The starting design was a helical minibinder of 81 residues, modelled against a single-stranded DNA-binding protein from Negativicutes. It lay across the target's strands and neighbouring loops, making most of its contacts through its second and third helices. Every structure and every change in binding described here came from computation, not from measurement.

Target sequence: MNKAILIGRLTRDPEIRYTQNGKTVATFSLAVDRRGAKDGNAPTADFIPVVAWDKLAEVIGNHLSKGRRIMIEGRIQVRSYEGQDGVKRYVTEIIAQEMEFLDSRNDSGGQSQTSGGFGDAQAEDEEIPF

Starting binder sequence: SREIRRMLRRMFRNMARDMGFTSPREIERMFEEFMETLDDWLMDEYGGKRGFEDLTMSEAERMLDSIPNGMHSLLYIKMRQ

A model of the two together, with the target as the first chain:
Amino acid sequence: MNKAILIGRLTRDPEIRYTQNGKTVATFSLAVDRRGAKDGNAPTADFIPVVAWDKLAEVIGNHLSKGRRIMIEGRIQVRSYEGQDGVKRYVTEIIAQEMEFLDSRNDSGGQSQTSGGFGDAQAEDEEIPF
Amino acid sequence: SREIRRMLRRMFRNMARDMGFTSPREIERMFEEFMETLDDWLMDEYGGKRGFEDLTMSEAERMLDSIPNGMHSLLYIKMRQ
């Protein structure tokens, strides 16, 4: 079992690429706030690389932009690369499997952005009772 | 704060070169992109009232984990391309 569940905001618009085989790849960084950041003068977060493939990548590229708040469900992948000093370095990335929009307040139409919402979105912050 | 920005530029350049980026022009472009990302994130966290220009050195020091992590995340995404 390898599962990660993250809630955070995109730090930039997703980077979208296509492989030679025509597969769609989306990559972005997700800012996930650390507990206690609200207590100090300076916020802190983890900035986590996320990779998505194929249909999910297309949804991400078509619907997500900088600042959007989402939930990602996926798996942890540890990759390595060699730095210029010859030392192997490790990076943890998330391979996204599912995604859910959480940002109902930035709205422009509000609730119609959530997968569980009805067409008559309310202007208020909406929990997910659906 | 100009002093904090100089420190961050030096850190970013060192990290980028270590990861195999060689073009000074490209590295500077990516640094400016990172600074925009940082400013936007801070503005969001401070409710739109403060950004990077308003950071004190003390606040920047408290962020010594998050800022380098953000730099690496951006550079890694570029490298992974």

On helix 2, binder Thr37 rested against target Thr11 and Arg12, and binder Trp41 against target Pro43, Thr44, Ala45 and Phe47. Nearby, the binder's Asp40 and Asp44 formed salt bridges with target Lys66 and Arg9. Helix 3 ran along the strands, bringing binder Asn69 and Ser73 to target Phe47, and binder Tyr76 to target Pro49, Val91 and Glu93. Helix 1 reached target Tyr81 and Gln84. Each variant was built on the incumbent, the best design up to that point, and compared with it. Substitutions always refer to the binder.

With Thr37→Ser/Met79→Pro, the binder was predicted to bind far more loosely. No reliable pose emerged, so only the old contacts offered clues. Serine lacks the methyl group that threonine could offer target Thr11 and Arg12. Proline, replacing a methionine that lay against target Tyr81, cannot donate a backbone hydrogen bond and may have distorted the end of helix 3. Either could have been responsible.

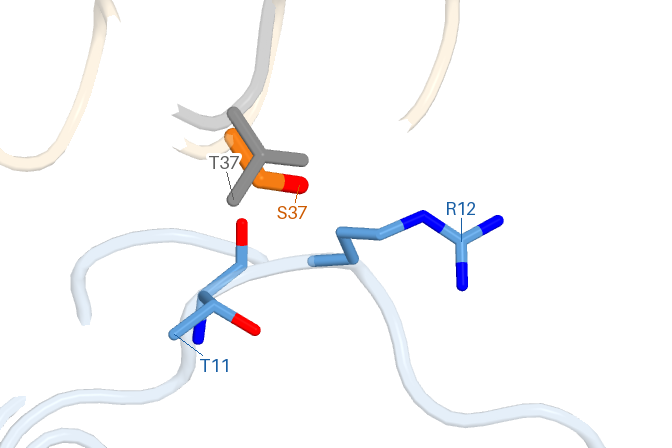
Thr37→Ser, overlaid on the earlier pose near target Thr11 and Arg12, with the old side chain gray, the new one orange and target residues blue. The close-ups each come from a single predicted structure, whose polar contacts are dashed; the text counts only contacts that most of the models share.

For Thr37→Ile/Gln81→Tyr, the computed verdict was a large improvement, and this variant became the incumbent. Ile37 stayed against target Thr11. At the binder's C-terminus, Gln81 had touched target Glu15 and Arg17 and hydrogen-bonded to Arg17 and Thr27. The tyrosine held Arg17 through a backbone hydrogen bond, lay against target Val25, Thr27 and Val51, and hydrogen-bonded to Glu93. A ring with a polar tip plausibly suited this greasy patch with its charged rim, although the two substitutions were not separated.

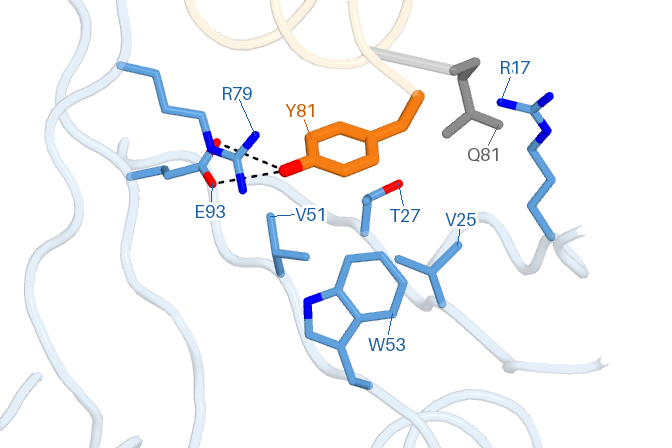
Gln81→Tyr among target Arg17, Val25, Thr27, Val51 and Glu93.

Tyr46→Arg/Tyr81→Gln pushed predicted binding sharply downward. On helix 2, Tyr46 had rested on target Ala37 and Pro43, whereas arginine only grazed Asn41 and Pro43. The restored glutamine turned to target Glu15, leaving the valine patch and Glu93. Aromatic packing thus disappeared at two separate sites, and both losses may have mattered.

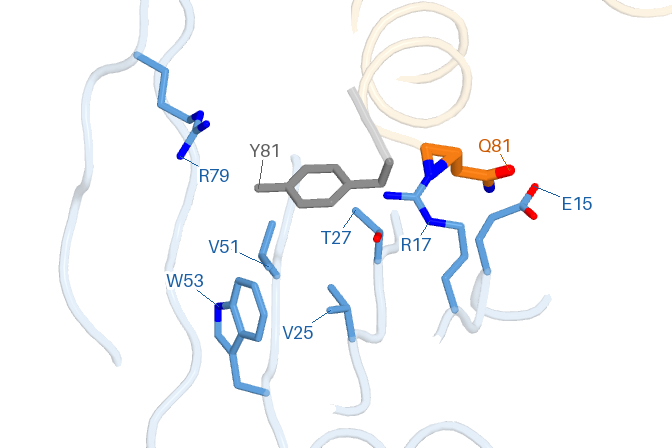
Tyr81→Gln near target Glu15, Arg17, Val25, Thr27 and Val51.

The binder was next altered by Glu59→Ala/Arg80→Tyr, which greatly loosened its modelled grip. Both positions belong to helix 3. Glu59 had only brushed target Ala42, while Arg80 had lain against target Arg79 despite their shared positive charge. Removing that repulsion might seem attractive, but the variant could not be placed with confidence, and the old contacts did not explain why.

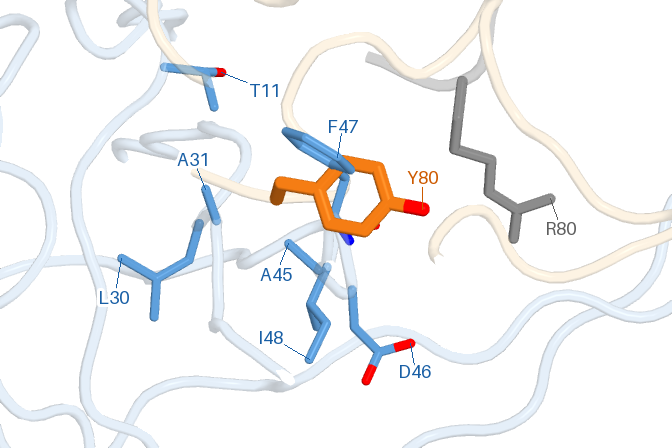
Arg80→Tyr, superimposed on the earlier pose, with target Thr11, Leu30, Ala31, Asp46 and Phe47.

The binder carrying Met19→Phe/Ser66→Asn was expected to bind much more weakly, and it also lacked a dependable pose. Met19 in helix 1 had leaned on target Tyr81, and Ser66 in helix 3 had hydrogen-bonded to the backbone of target Ala45. A rigid ring may not fit where a flexible methionine did, and a longer amide may crowd a backbone that serine approached closely.

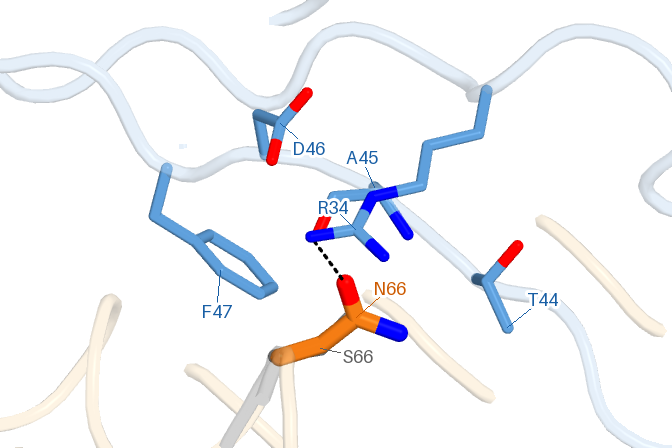
Ser66→Asn beside target Arg34, Thr44, Ala45, Asp46 and Phe47.

For Glu45→Ala/Arg62→Phe/Arg80→Glu, the prediction was plainly weaker binding. Yet each change looked reasonable locally. Ala45 still touched target Pro43 and removed a negative charge near target Asp33. Phe62 extended the arginine's contact with target Ala42 to Asn41 and Thr44, and Glu80 formed a salt bridge with target Arg79. These contacts did not account for the decline, a reminder that tidier charge pairing need not make a better design.

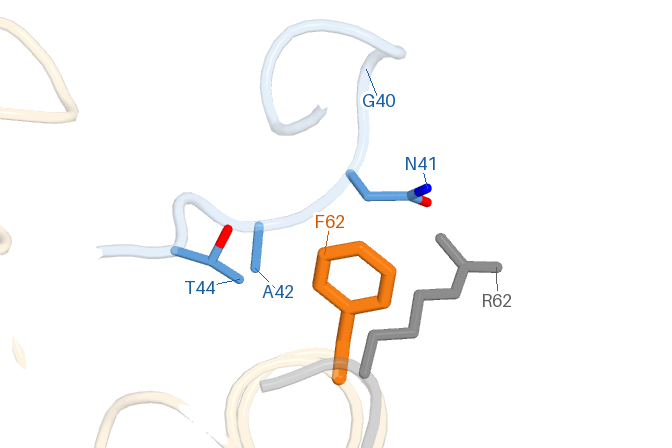
Arg62→Phe beside target Gly40, Asn41, Ala42 and Thr44.

Asp40→Tyr moved predicted binding essentially nowhere, and the incumbent stayed. The aspartate's salt bridge with target Lys66 gave way to a ring lying against Thr11, Lys66 and Gly67. The new packing apparently just repaid the lost charge pair.

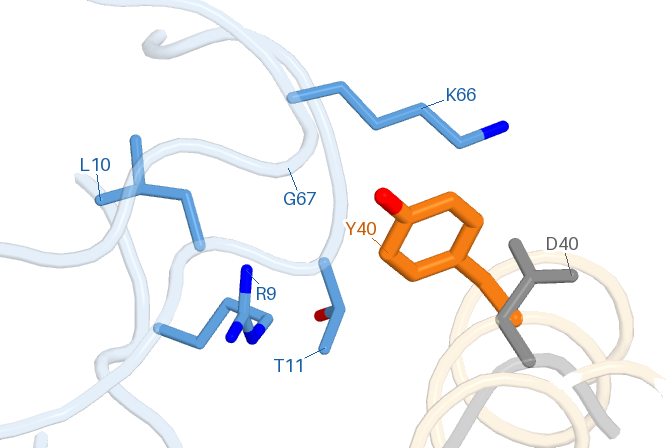
Asp40→Tyr near target Thr11, Lys66 and Gly67.

When the binder was altered by Gly70→Met, its computed grip remained about as it was. Glycine in helix 3 had scarcely reached target Phe47, and methionine packed against the ring. Methionine suits both helices and aromatic neighbours, but the added contact brought no clear benefit here, and the substitution was not kept.

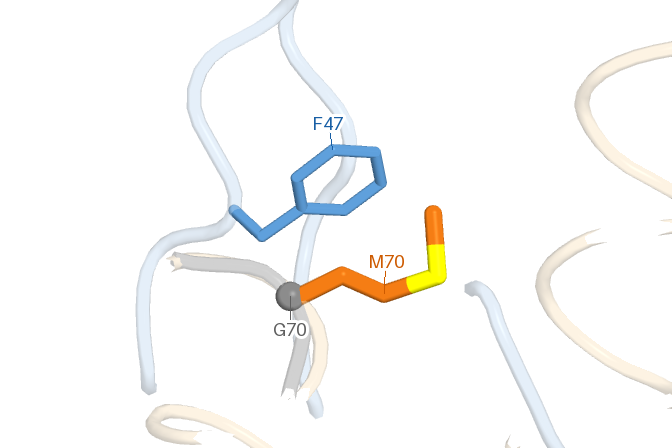
Gly70→Met beside target Phe47.

With Arg62→Gln, the binder was predicted to hold the target more tightly, making this the new incumbent. Arginine had simply rested on target Ala42. Glutamine kept that contact and added a hydrogen bond to the same residue's backbone. Because the substitution stood alone, it could take the credit. The likely reason was that a shorter, neutral amide had the right reach for this target loop.

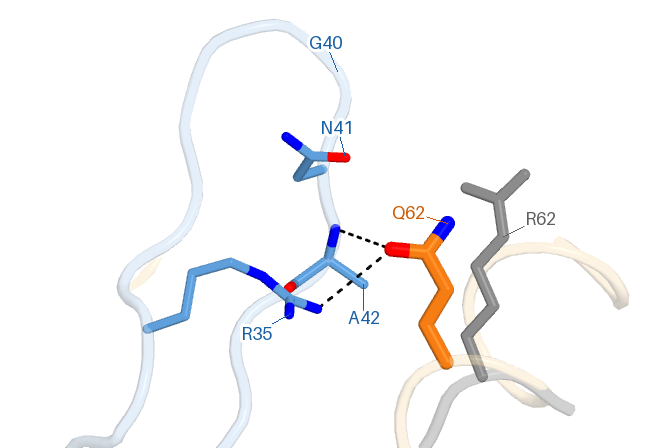
Arg62→Gln near target Arg35, Gly40, Asn41 and Ala42.

The computed call on Met19→Ile/Glu36→Arg/Asp40→Gln was a large loss, with no trustworthy pose. Branched isoleucine may have fitted poorly where Met19 met target Tyr81. Glu36 had no stable target contact in the incumbent, while Asp40 paired with target Lys66. Replacing both acids made this part of helix 2 more positive, perhaps unwelcome near the target's Lys66 and Arg12. Losing the salt bridge was an incomplete explanation, since tyrosine had been tolerated at position 40.

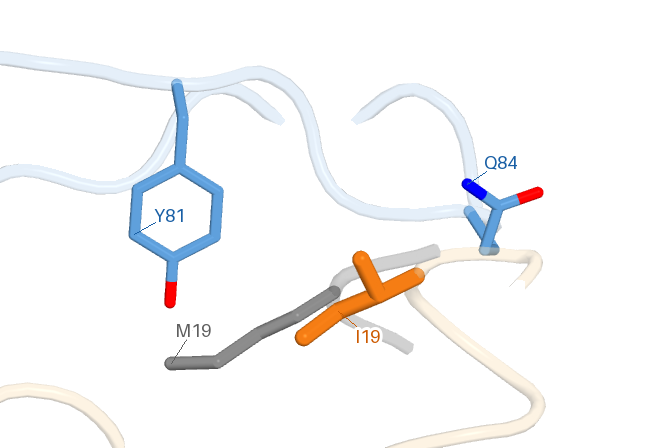
Met19→Ile, placed on the earlier pose near target Tyr81 and Gln84.

Gln62→Arg/Tyr81→Gln sent predicted binding plainly downward. Arg62 hydrogen-bonded to target Asn41 but lost the glutamine's hold on Ala42. Gln81 bonded to target Glu15, giving up the tyrosine's packing on Val25, Thr27 and Val51 and its bonds to Arg17, Arg79 and Glu93. Undoing the earlier gain at position 62 could itself explain a decline, so the tyrosine's share remained uncertain.

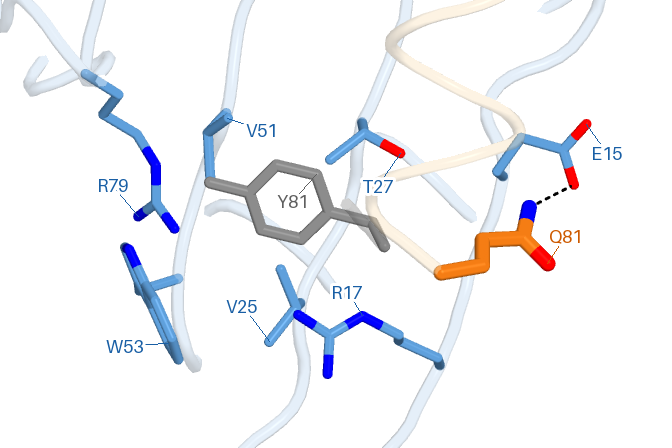
Tyr81→Gln with target Glu15, Arg17, Val25, Val51 and Arg79.

The incumbent, now carrying Gln62, was altered by Asp40→Tyr, and its predicted grip was about the same. Once more the ring covered target Thr11, Lys66 and Gly67 in place of the salt bridge. The even exchange therefore held with either residue at position 62, and Asp40 stayed.

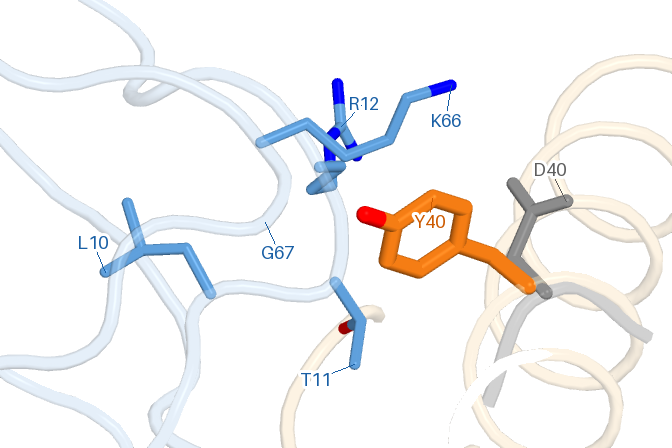
Asp40→Tyr with target Leu10, Thr11, Arg12, Lys66 and Gly67.

With Glu36→Asp/Ile37→Thr/Tyr46→Asn, the binder was expected to bind far more loosely, and no convincing pose was found. Glu36 had no steady partner to lose, and threonine had already met target Thr11 and Arg12 in the starting design. Suspicion therefore fell on removing the Tyr46 ring from target Ala37 and Pro43. Still, all three new residues favor helices less than those they replaced, so helix 2 itself may have suffered.

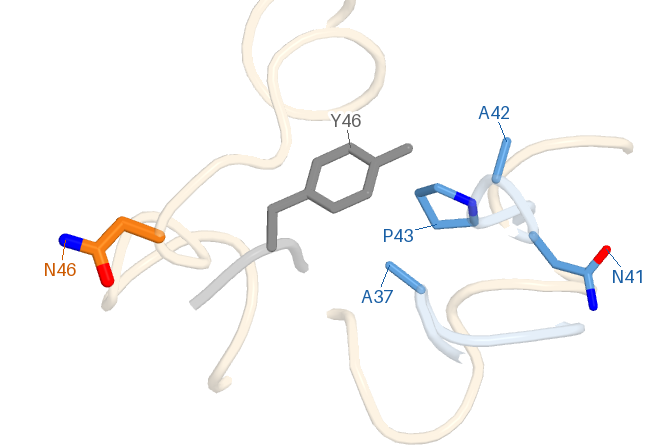
Tyr46→Asn, overlaid on the earlier pose near target Ala37, Asn41, Ala42 and Pro43.

For Asp40→Tyr/Gly70→Met, the modelled result was no clear change, and the pair was set aside. Tyr40 again traded the salt bridge for packing around target Lys66, and Met70 again reached target Phe47. Two individually neutral substitutions did not add up to a gain.

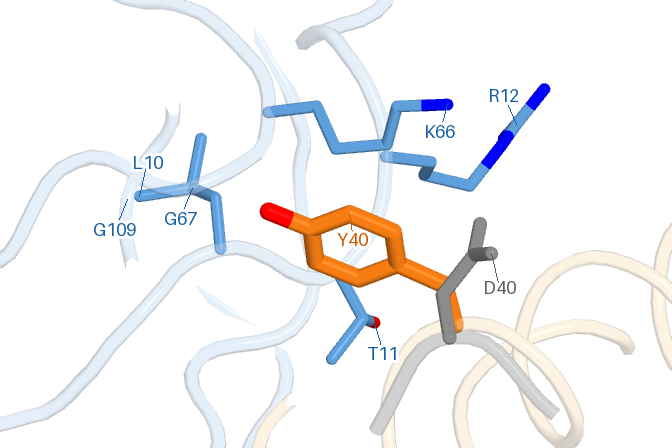
Asp40→Tyr near target Thr11, Arg12, Lys66 and Gly67.

Ile37→Thr/Asp44→Met/Gly70→Met pushed predicted binding plainly upward, and all three passed into the new incumbent. Thr37 kept the isoleucine's packing on target Thr11 and Arg12 and added a hydrogen bond to Arg12. On helix 2, Met44 gave up the aspartate's salt bridge with target Arg9 and settled against Gly67, whose lack of a side chain leaves room for a neighbour. Met70 lay on target Phe47. Its earlier neutrality pointed toward positions 37 and 44, or toward the combination, but no single substitution could be credited.

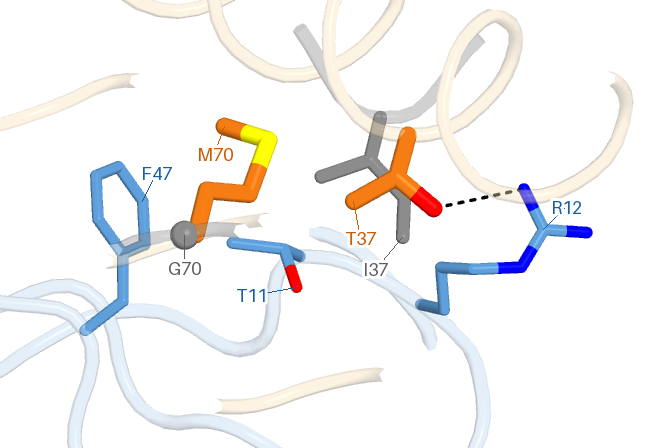
Ile37→Thr and Gly70→Met with target Thr11, Arg12 and Phe47.

The binder was then altered by Tyr76→Met, and its computed grip was greatly loosened. Methionine still touched target Pro49 and Val91 from helix 3, but lost the tyrosine's packing and hydrogen bond with Glu93. Elsewhere, binder Asp18 lost its backbone pairing with target Gln84, and binder His72 its bond to target Tyr81. Hydrophobic contact alone seemed insufficient here. The ring and its hydroxyl probably helped seat the whole binder.

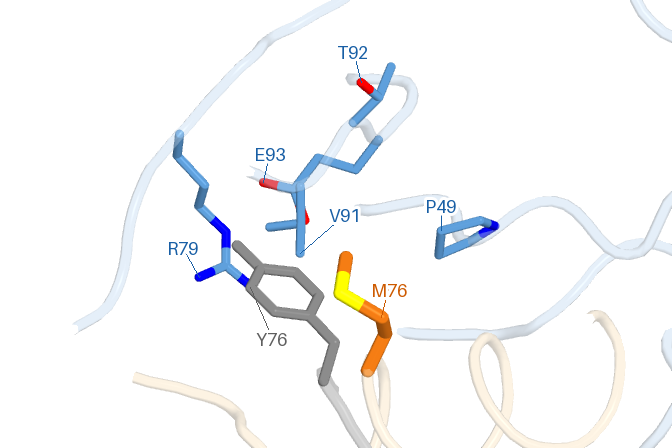
Tyr76→Met among target Pro49, Arg79, Val91 and Glu93.

With Asp18→Trp/His72→Trp/Ser73→Met, the binder was predicted to bind much less tightly. In helix 1, Trp18 kept the backbone pairing with target Gln84 and still touched Arg89, but lost the aspartate's salt bridge to that arginine and its side-chain bond to Gln84. In helix 3, Trp72 stayed on target Val91 without the histidine's bond to target Tyr81. Met73 lay against target Phe47 and Pro49 but lacked the serine's bond to Ser29. Each site traded polar contact for bulk, which may have been the shared problem.

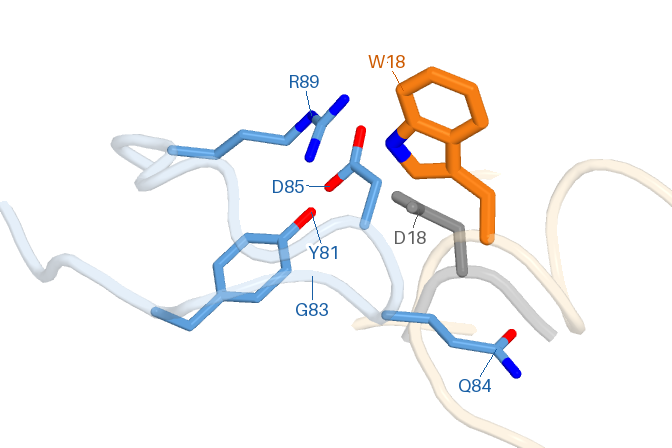
Asp18→Trp near target Tyr81, Gly83, Gln84, Asp85 and Arg89.

For Asp40→Tyr/Glu45→Leu/Met70→Ala, the predicted outcome was a steep decline. Tyr40 made its familiar exchange at target Lys66, Leu45 still touched target Pro43, and Ala70 still reached target Phe47. However, the binder's Thr37, Trp41 and Met44 lost contact with target Thr11, Pro43 and Gly67, respectively, suggesting that helix 2 had shifted. This variant and the one carrying Ala45 had both removed an acid near target Asp33 and both fared worse, though neither isolated that change.

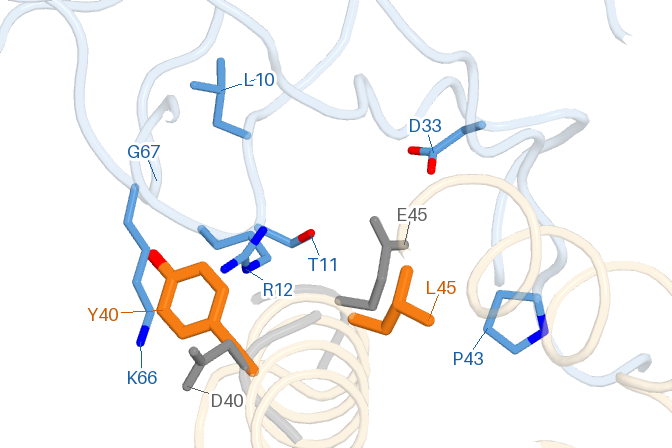
Asp40→Tyr and Glu45→Leu with target Thr11, Asp33, Pro43, Lys66 and Gly67.

Glu36→Gly left predicted binding roughly where it was, and was not adopted. The glutamate had no lasting target contact, and glycine only skimmed target Arg12. This side chain evidently contributed little to the interface.

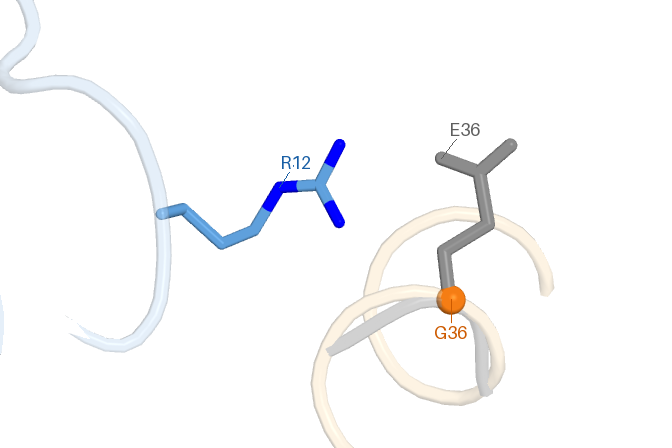
Glu36→Gly near target Arg12.

The best design overall was therefore the incumbent established by Ile37→Thr/Asp44→Met/Gly70→Met. With position 37 back at threonine, it differed from the start by Asp44→Met/Arg62→Gln/Gly70→Met/Gln81→Tyr. It was predicted to bind far better than the starting design, with a confidently modelled interface.

Final binder sequence: SREIRRMLRRMFRNMARDMGFTSPREIERMFEEFMETLDDWLMMEYGGKRGFEDLTMSEAEQMLDSIPNMMHSLLYIKMRY

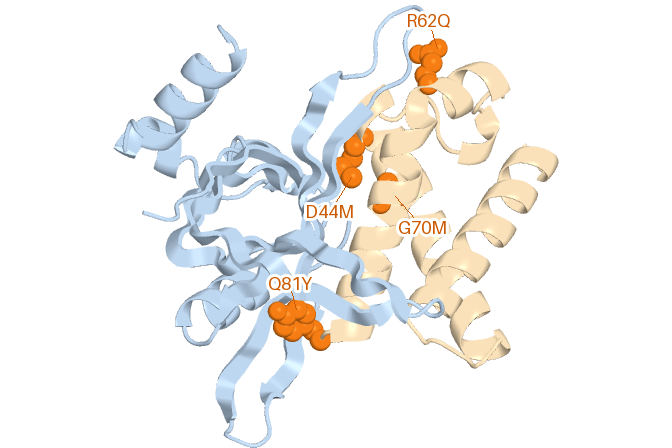
The final complex, with the target pale blue, the binder pale orange and side chains that differ from the start as orange spheres.

For this target, the predictions favored aromatic packing combined with well-placed hydrogen bonds. The clearest single-substitution evidence supported tyrosine at binder position 76, spanning target Pro49, Val91 and Glu93, and glutamine at 62, reaching the backbone of target Ala42. Combined substitutions supported tyrosine at 81 over target Val25, Thr27 and Val51, and tyrosine at 46 against target Pro43. The best design also placed threonine at 37 beside target Arg12 and methionine at 44 against target Gly67. Binder Trp41, Asn69 and Ile77 were prominent in the interface but were never varied.

The predictions also favored keeping the binder's polar Asp18, Ser66, His72 and Ser73, along with Met19, Glu45, Met79 and Arg80, although these were only replaced in combinations. There was more freedom at position 36, which accepted glycine, at 40, which accepted aspartate or tyrosine, and at 70, where glycine and methionine performed alike in direct comparison. The changes to avoid, by these predictions, were stripping out the interface tyrosines, swapping hydrogen-bonding side chains for hydrophobic bulk at several sites at once, and removing like charges merely because they sat close together.